The surface this antibody covers spans a helical stretch, several strands and the loops between them. The helical part mixes glutamines with valines, the strands present hydrophobic side chains next to a lysine and an arginine, and one loop offers a run of small, mostly polar residues. It belongs to a PepSY domain-containing protein from Burkholderiales, and the binder is an Fv, the paired variable domains of a heavy and a light chain. All the structures and binding outcomes here come from computation, and none has been measured.

The target sequence: MLAMLLATTGLAALSLWPATSDAGDNDHELARQALRQGQVLPLRTVLDQVEQQYQGQVIKVEFDREDGRFVYEIRLLQNDGKVVKLEIDASNGSLISMKRKK

The starting design: VH: QVQLVQSGAEVKKPGASVKVSCKASGYTFELAAINWMRQAPGQGLEWMGWINPFFDTPTYADKFQGRVTFTLDTSISTAYMELSRLRSDDTAVYYCARQVGIGGAFDYWGQGTLVTVSS VL: DVVMTQSPLSLPVTLGQPASISCRSSQSLLLSRRNSLLHWYLQKPGQSPQLLIYLASNRASGVPDRFSGSGSGTDFTLKISRVEAEDVGVYYCMQALRPPYTFGQGTKLEIK

Here is the predicted structure of the unmutated complex.
Amino acid sequence: MLAMLLATTGLAALSLWPATSDAGDNDHELARQALRQGQVLPLRTVLDQVEQQYQGQVIKVEFDREDGRFVYEIRLLQNDGKVVKLEIDASNGSLISMKRKK
Amino acid sequence: QVQLVQSGAEVKKPGASVKVSCKASGYTFELAAINWMRQAPGQGLEWMGWINPFFDTPTYADKFQGRVTFTLDTSISTAYMELSRLRSDDTAVYYCARQVGIGGAFDYWGQGTLVTVSS
Amino acid sequence: DVVMTQSPLSLPVTLGQPASISCRSSQSLLLSRRNSLLHWYLQKPGQSPQLLIYLASNRASGVPDRFSGSGSGTDFTLKISRVEAEDVGVYYCMQALRPPYTFGQGTKLEIK
């Protein structure tokens, strides 16, 4: 007779790992997890290709989760002083949007 | 759903020019670069350059610099490639292809346009 | 320019057998430890090229799982675990590290 079998309830692994995939709260840790799991392209790869293909100097990068996918938001400074914002699907490199900023 | 449809085959004499069109549909035209390749009969693929519709700035492979021009008509989602001073070794199938964002992969290709240069 | 070298250039294969195609670049295509700017295309007879593998190892949409890509840096391999009749055509690797983008010579796969 051993209540010690309850020690296997160390399946308190049900510690209910909260689905904290909310982009607003844990962006840095979300990015690390996604990178470690191979779910996203490494940021350096993305930036090197962006600078070749989209003209301009990268001045800001954000990592976010939008509509169930990981997104790199990249701001490019143009030669005329204007800014272009790119949103890139971090998993495959597809361009989601491209907009000029004031 | 993405589709690139090219203009029909052309027969040209040496010294002439040719202009090949590539009409895109099924995506926002300004969001992807159009790349141009050619393939001589029985030969491999050769990259000629790209044009990014958002920036309207072409890049040409050095081999074609000075003979090729890439242009756009964004109102009809169409890219054009014009090759001038044609010679017999320009005989090839010419392809347009859409670039999948970063990383340089070409995920959709036009059907190809045969350009024959003969005297 | 980055020179891409494929081998073999001609690859006769028995149906149902594996096939392997090698691609070597004259410069490293590695931008990070895990990603190389190397893509594979298949041109079936009479057709335009179609994307098969991107970034060395990722299958394009709709590509059967019998196709796999591997390698990094300068040495890359495309494998077909069991060749089917529809796999006949010319396979090209392409580097996209920097313009001019360059292709290998092509590997013609045929059923013997």

Positions are numbered sequentially along each chain, without an antibody numbering scheme. Each round makes one or two substitutions in the parent, the best design up to that point, and is judged against it.

Round 1 changes G to N at heavy-chain position 104, and the result is far inferior by the score. This glycine in CDR-H3, the heavy chain's third binding loop, has no stable contact with the target, yet the variant cannot be placed on the target reliably. Glycine fits tight spaces and unusual backbone angles, so the loop may need it to hold its shape. The glycine stays.

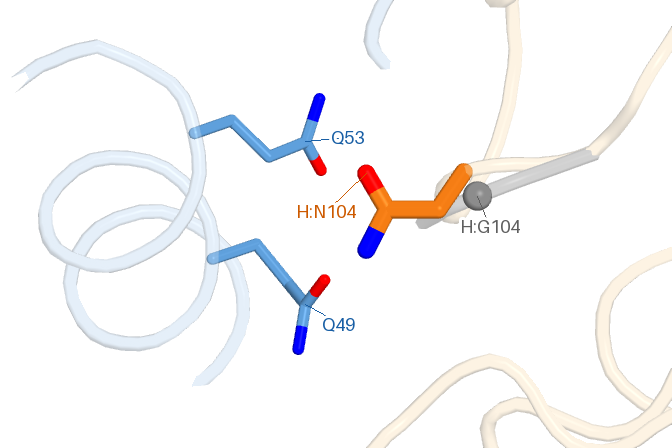
G to N at heavy-chain position 104, overlaid on the parent's pose, with the old residue in gray, the new in orange and target Q49 and Q53 in blue. The close-ups each come from a single predicted structure, whose polar contacts are dashed; the discussion ignores those that don't recur across predictions.

Round 2 pairs I to E at heavy-chain position 102 with L to D at light-chain position 37, a combination predicted to be severely damaging. In the parent, heavy-chain I102 nestles among target V46, Q49, V50, Y54 and G93, and its backbone hydrogen-bonds to that of G93. Light-chain L37, in CDR-L1, rests against target Q49. The variant has no dependable pose. Burying acidic groups where hydrocarbon used to sit is a plausible cost, though the blame cannot be divided, and neither substitution is kept.

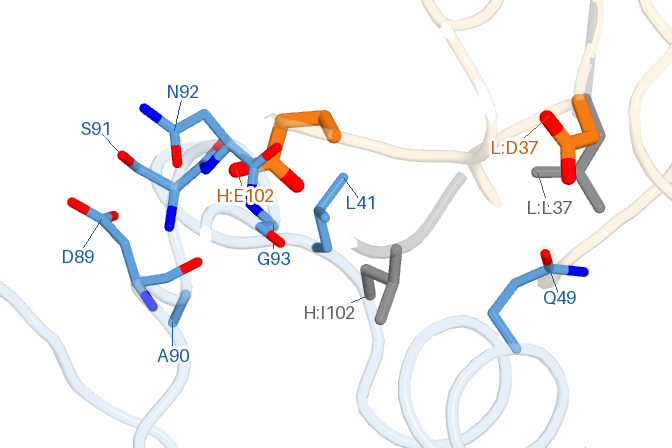
I to E at heavy-chain position 102 and L to D at light-chain position 37, overlaid on the parent's pose near target L41, Q49, N92 and G93.

In round 3, G to Q at heavy-chain position 101 is far inferior by the score. This CDR-H3 glycine only grazes target Q53, Y54, G93, S94 and L95, and with glutamine the binding arrangement becomes uncertain. There is probably too little room for a long side chain so close to the surface. The starting design remains the parent.

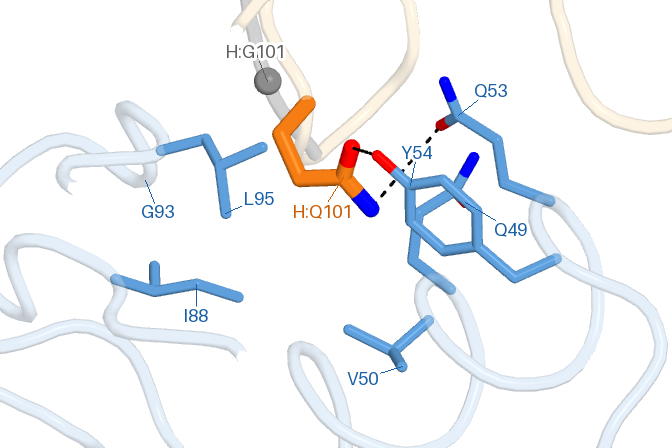
G to Q at heavy-chain position 101, with target residues including Q53, Y54, G93 and L95.

Round 4, N to L at heavy-chain position 52, is predicted to be strongly advantageous. The asparagine, in CDR-H2, donates a hydrogen bond to the backbone of target Q53. Leucine gives that up and lies against target Y54 and M98, while the backbone of light-chain L31 gains a hydrogen bond to target T45. An aromatic ring and a methionine make good neighbors for a hydrocarbon side chain, and nonpolar packing seems to be worth more here than the lost bond. This variant becomes the parent.

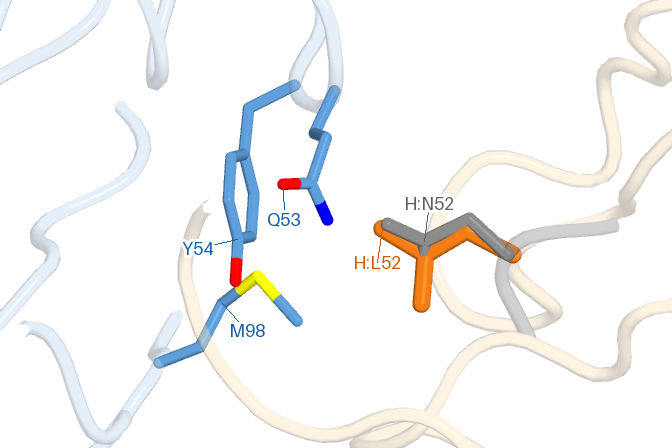
N to L at heavy-chain position 52, beside target Q53, Y54 and M98.

Round 5 changes A to R at heavy-chain position 105, and the variant is superior by the score. Alanine makes no lasting contact from this part of CDR-H3. Arginine reaches a target loop, lying along N92 and hydrogen-bonding to its backbone and to S94. Its length and supply of hydrogen-bond donors likely suit these polar partners.

Other hydrogen bonds shift too. Heavy-chain Q99 gains one to target Q53, light-chain N35 gains one to the backbone of target G38, and the backbone of heavy-chain G103 switches from target Q53 to Q49. Light-chain L31 loses its bond to target T45, and heavy-chain F55 stops touching target M98. The arginine is carried forward.

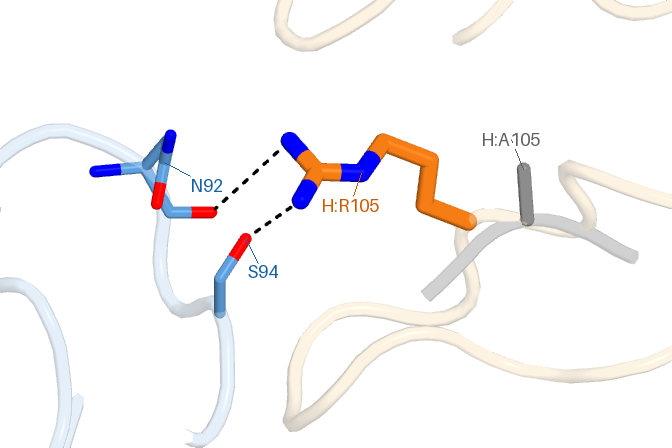
A to R at heavy-chain position 105, beside target N92 and S94.

Round 6 combines R to P at heavy-chain position 105 with R to Q at light-chain position 98, and is predicted to be severely damaging. Proline loses the contacts with target N92 and S94, and the other hydrogen bonds gained in round 5 disappear. Light-chain position 98, in CDR-L3, only brushes target Q52 either way. Proline, which donates no hydrogen bond and constrains the backbone, is the likelier cause, although it is not tested alone. Both arginines stay.

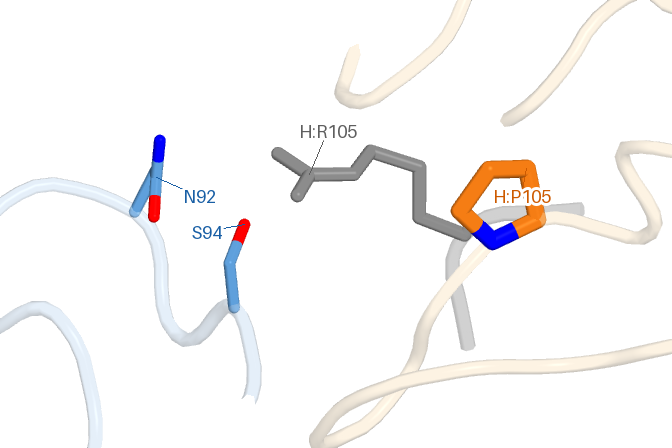
R to P at heavy-chain position 105, beside target N92 and S94.

In round 7, G to S at heavy-chain position 101 is level with the parent by the score. Both residues hydrogen-bond to target Q53 through their backbone. CDR-H2 gains packing against target M98 and K99, while heavy-chain I102 loses touch with target V50 and hydrogen bonds to target Q49 and G38 lapse. Read alongside round 3, this suggests room for a small side chain but not a long one. The parent keeps glycine.

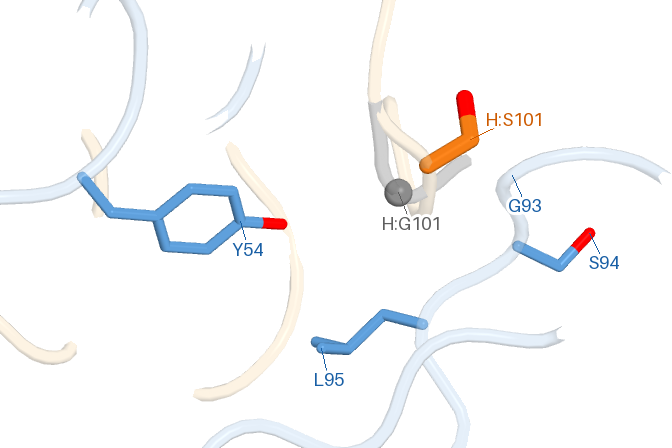
G to S at heavy-chain position 101, with target Y54, G93, S94 and L95.

Round 8 makes two light-chain substitutions, L to I at position 31 and S to F at position 32, which together are predicted to be tolerated. In CDR-L1, isoleucine meets target T45 just as leucine does. Phenylalanine keeps serine's contact with target P42 and extends to target L35, but light-chain N35 slips off target L41. The added hydrophobic bulk brings no net benefit, and the pair is set aside.

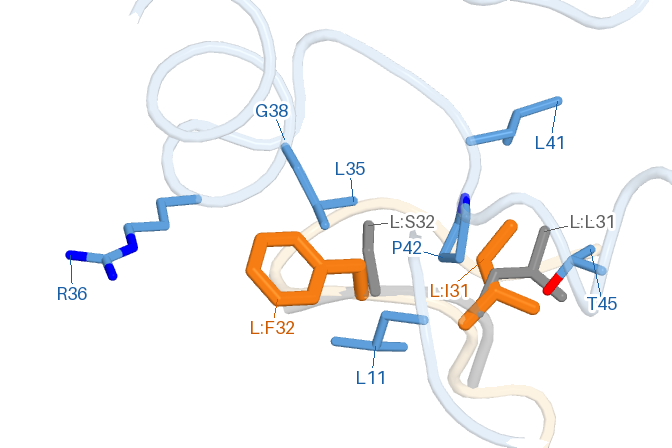
L to I at light-chain position 31 and S to F at position 32, with target residues including L35, L41, P42 and T45.

Round 9, I to T at heavy-chain position 102, is inferior by the score. Threonine retains the contacts with target Q49 and V50 and the backbone bond to G93, and even adds a hydrogen bond to the G93 backbone. However, packing against target V46 and G93 is lost, as is the bond from light-chain N35 to target G38. An extra polar bond apparently cannot make up for filling this hydrophobic site less well. Isoleucine stays.

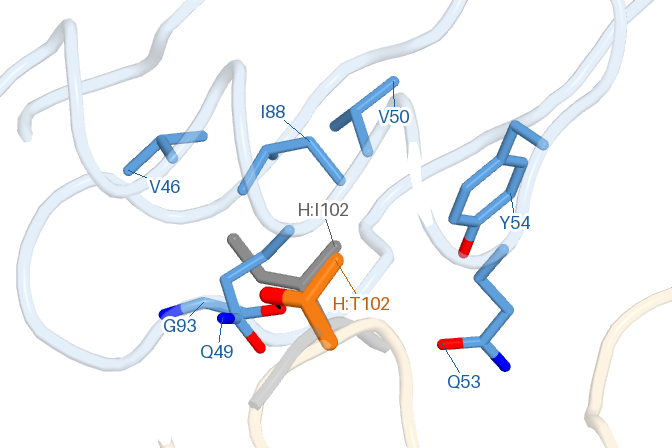
I to T at heavy-chain position 102, with target residues including V46, Q49, V50 and G93.

Round 10 changes L to V at both heavy-chain position 52 and light-chain position 31, and the pair is predicted to be advantageous. Heavy-chain L52 by now rests only on target Y54, whereas valine meets both Q53 and Y54. Light-chain V31 keeps the contact with target T45. Heavy-chain F54, F55 and I102 gain contacts with target K99, M98 and I88 respectively, while light-chain L37 eases away from target Q49. Shorter side chains may let their neighbors settle closer, but neither substitution can take the credit alone. Both enter the parent.

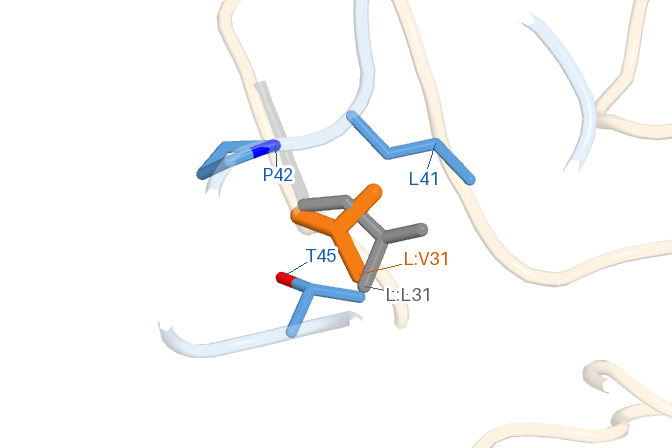
L to V at light-chain position 31, with target L41, P42 and T45.

In round 11, V to I at light-chain position 31 leaves the score essentially unchanged. Either residue sits against target T45, and light-chain L37 regains its contact with target Q49. The position seems indifferent to one more carbon, and valine remains.

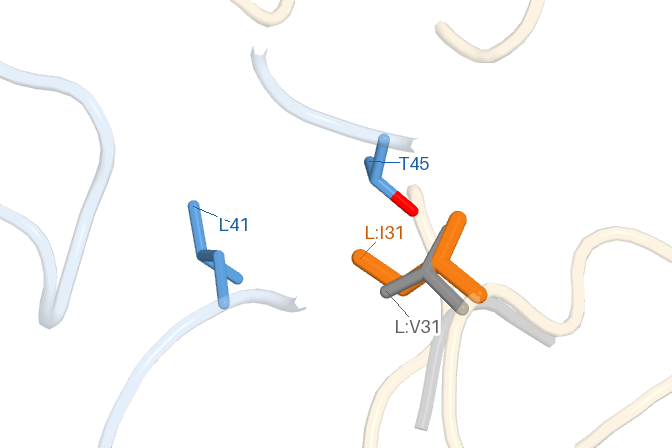
V to I at light-chain position 31, with target L41 and T45.

Round 12 changes I to H at heavy-chain position 102, which is predicted to be damaging. Histidine still touches target Q49, Y54, I88 and G93 and forms a hydrogen bond to Q49. It loses target V46 and V50 and the backbone pairing with G93, and the backbones of heavy-chain G103 and light-chain L97 both release target Q49. A flat, polar ring probably matches the target's valines less well than a branched hydrocarbon does. The parent stands.

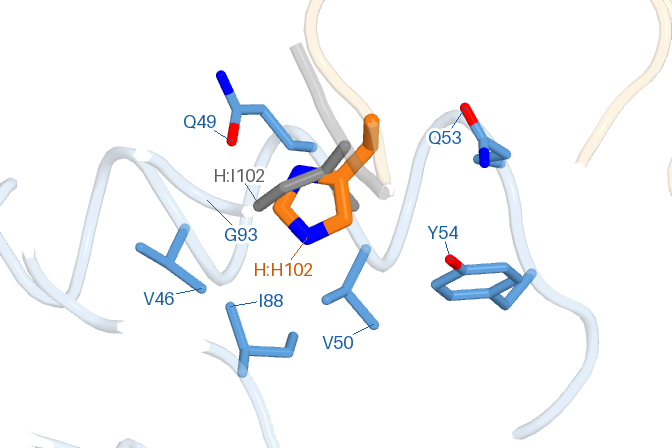
I to H at heavy-chain position 102, with target residues including V46, Q49, V50, Y54, I88 and G93.

Round 13 brings two light-chain substitutions, R to L at position 33 and Y to F at position 54, and they are predicted to be tolerated. The CDR-L1 arginine hydrogen-bonds to the backbone of target R36, a residue that leucine merely skims. Light-chain position 54, in the framework, is only marginally in touch with target N92 with either ring. The bond to target R36 therefore looks dispensable, but with no gain, neither substitution is adopted.

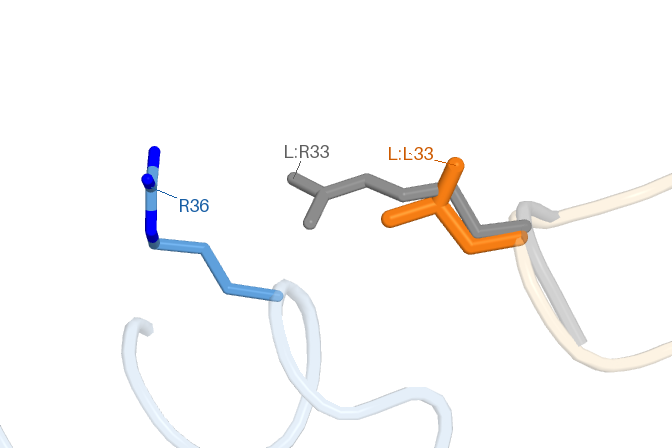
R to L at light-chain position 33, beside target R36.

In round 14, I to Y at heavy-chain position 102 is far inferior by the score. Tyrosine contacts target V46, Q49 and G93, but gives up V50, Y54, I88 and the backbone bond to G93. Heavy-chain G101 also loses its bond to target Q53, and light-chain P99 parts from target Q52. The large ring is likely too bulky for the site and disturbs the loop around it. Isoleucine is retained.

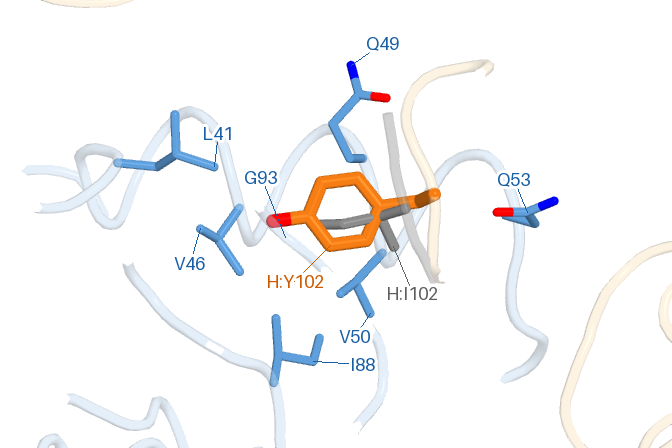
I to Y at heavy-chain position 102, with target residues including V46, Q49, V50, I88 and G93.

Round 15 makes two heavy-chain substitutions, V to E at position 52 and F to S at position 55, together predicted to be damaging. Glutamate keeps valine's contact with target Y54 but not Q53. The phenylalanine spreads across target Y54, Q55, V84 and M98, whereas serine only just reaches target Q78. New contacts from heavy-chain L31 to target L95 and heavy-chain T59 to target Q55 come with further losses at target Y54 and Q52. Stripping nonpolar surface from CDR-H2 is the likely cost, with each substitution's share unknown. Both are dropped.

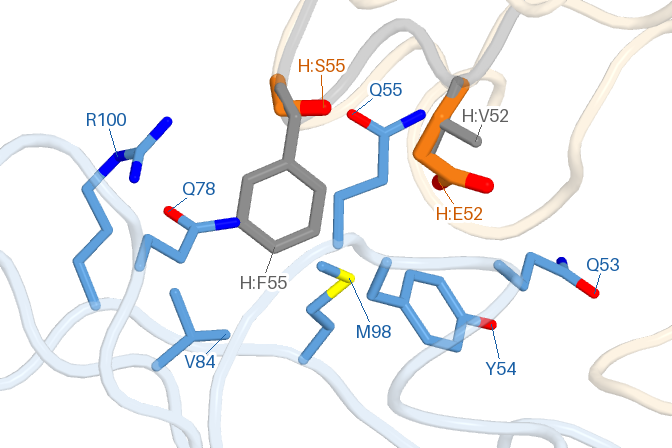
V to E at heavy-chain position 52 and F to S at position 55, with target residues including Y54, Q55, Q78, V84 and M98.

Round 16 joins F to T at heavy-chain position 55 with S to Y at light-chain position 32, and the variant is inferior by the score. Threonine trades the ring's broad packing for glancing contact with target Q78, M98 and R100. Heavy-chain L31 also loses target M98, and heavy-chain I102 loses target Y54 and I88. The new tyrosine keeps target P42 and adds L35 and R36. Since round 15 also removes this phenylalanine, its loss is the natural suspect, though neither round isolates it. The parent is unchanged.

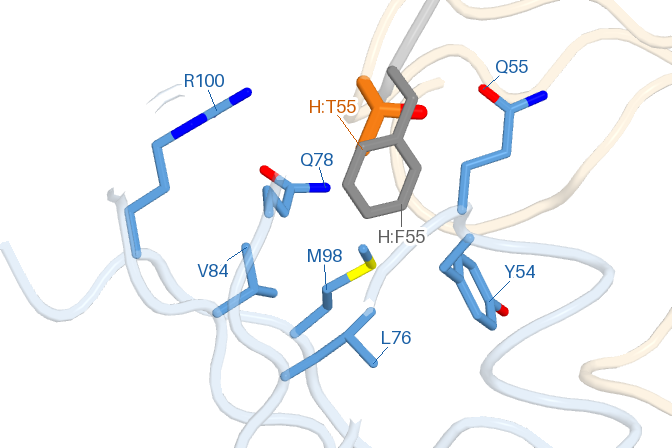
F to T at heavy-chain position 55, with target residues including Y54, Q55, Q78, V84, M98 and R100.

Round 17, Y to L at light-chain position 101, is predicted to be tolerated. The CDR-L3 tyrosine lightly touches target Q49 and Q53, and leucine makes no consistent contact. There seems to be little to lose here, but nothing is gained, so tyrosine stays.

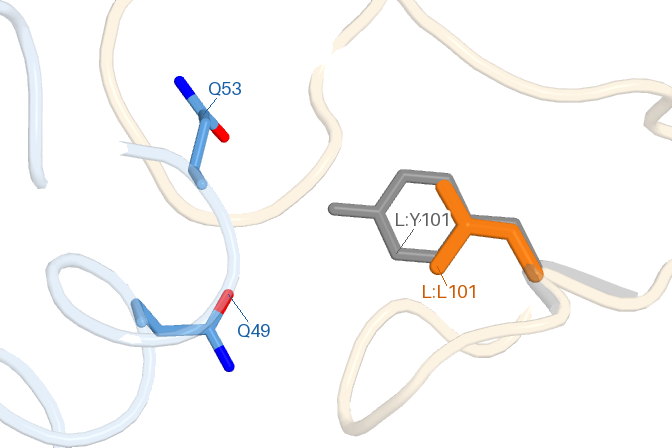
Y to L at light-chain position 101, with target Q49 and Q53.

In round 18, L to Y at light-chain position 37 is about even with the parent by the score. Leucine at this stage hardly reaches target T45 and Q49. Tyrosine presses against both, adds target L41 and hydrogen-bonds to Q49, while light-chain V31 picks up target P42. In exchange, heavy-chain G103 loses its bond to target Q49, and heavy-chain W50 and light-chain L97 let go of target Q52. Gains and losses appear to cancel, and leucine is kept.

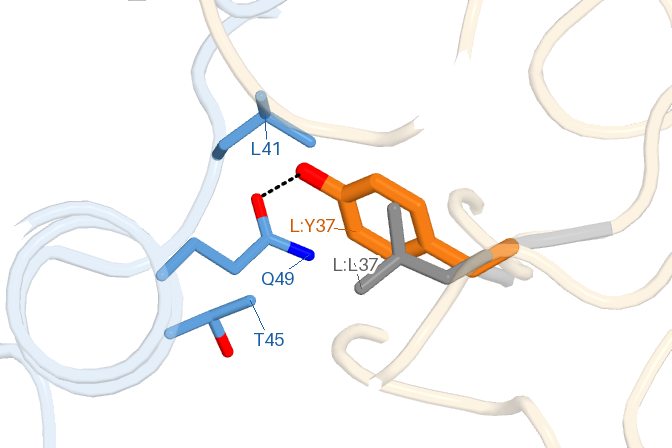
L to Y at light-chain position 37, with target L41, T45 and Q49.

The best design overall is the one from round 10, far superior to the start by the score and with a confidently predicted interface. Its net changes are N to V at heavy-chain position 52, A to R at heavy-chain position 105 and L to V at light-chain position 31.

Its sequence: VH: QVQLVQSGAEVKKPGASVKVSCKASGYTFELAAINWMRQAPGQGLEWMGWIVPFFDTPTYADKFQGRVTFTLDTSISTAYMELSRLRSDDTAVYYCARQVGIGGRFDYWGQGTLVTVSS VL: DVVMTQSPLSLPVTLGQPASISCRSSQSLLVSRRNSLLHWYLQKPGQSPQLLIYLASNRASGVPDRFSGSGSGTDFTLKISRVEAEDVGVYYCMQALRPPYTFGQGTKLEIK

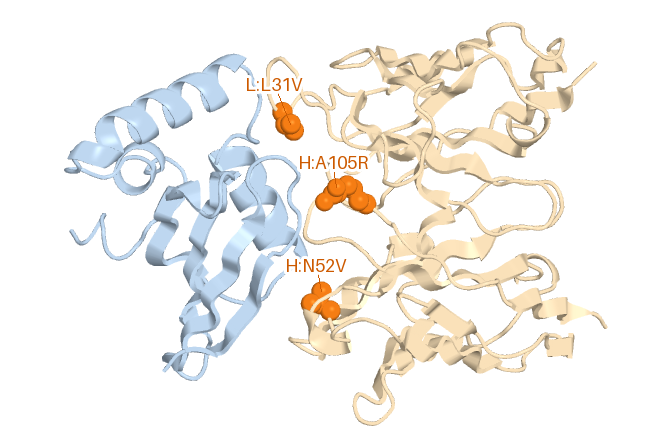
The whole final complex, with the target in pale blue, the binder in pale orange and the side chains that differ from the start as orange spheres.

Against this target, the predictions favor an interface carried mainly by two heavy-chain loops. In CDR-H3, they favor isoleucine at position 102, fitted among target V46, Q49, V50, Y54 and I88 with its backbone bonded to target G93. Smaller polar and aromatic replacements both fall short there. Nearby, they favor glycine or serine at heavy-chain position 101, glycine at 104, and arginine at 105 to reach target N92 and S94. In CDR-H2, they favor an aliphatic residue such as valine or leucine at position 52 and, on the evidence of paired substitutions, phenylalanine at 55. Together with heavy-chain F54, which is never varied, these cover the target patch around Y54, V84 and M98.

The light chain is predicted to be more forgiving, accepting valine or isoleucine at position 31 and leucine or tyrosine at 37, and added contacts there do not by themselves mean an improvement. The predictions argue against crowding the CDR-H3 glycines or swapping the central hydrophobic side chains for polar ones, even for an extra hydrogen bond. With less certainty, since these changes come in pairs, they also argue against proline at heavy-chain position 105 and acidic residues at heavy-chain positions 52 and 102 or light-chain position 37.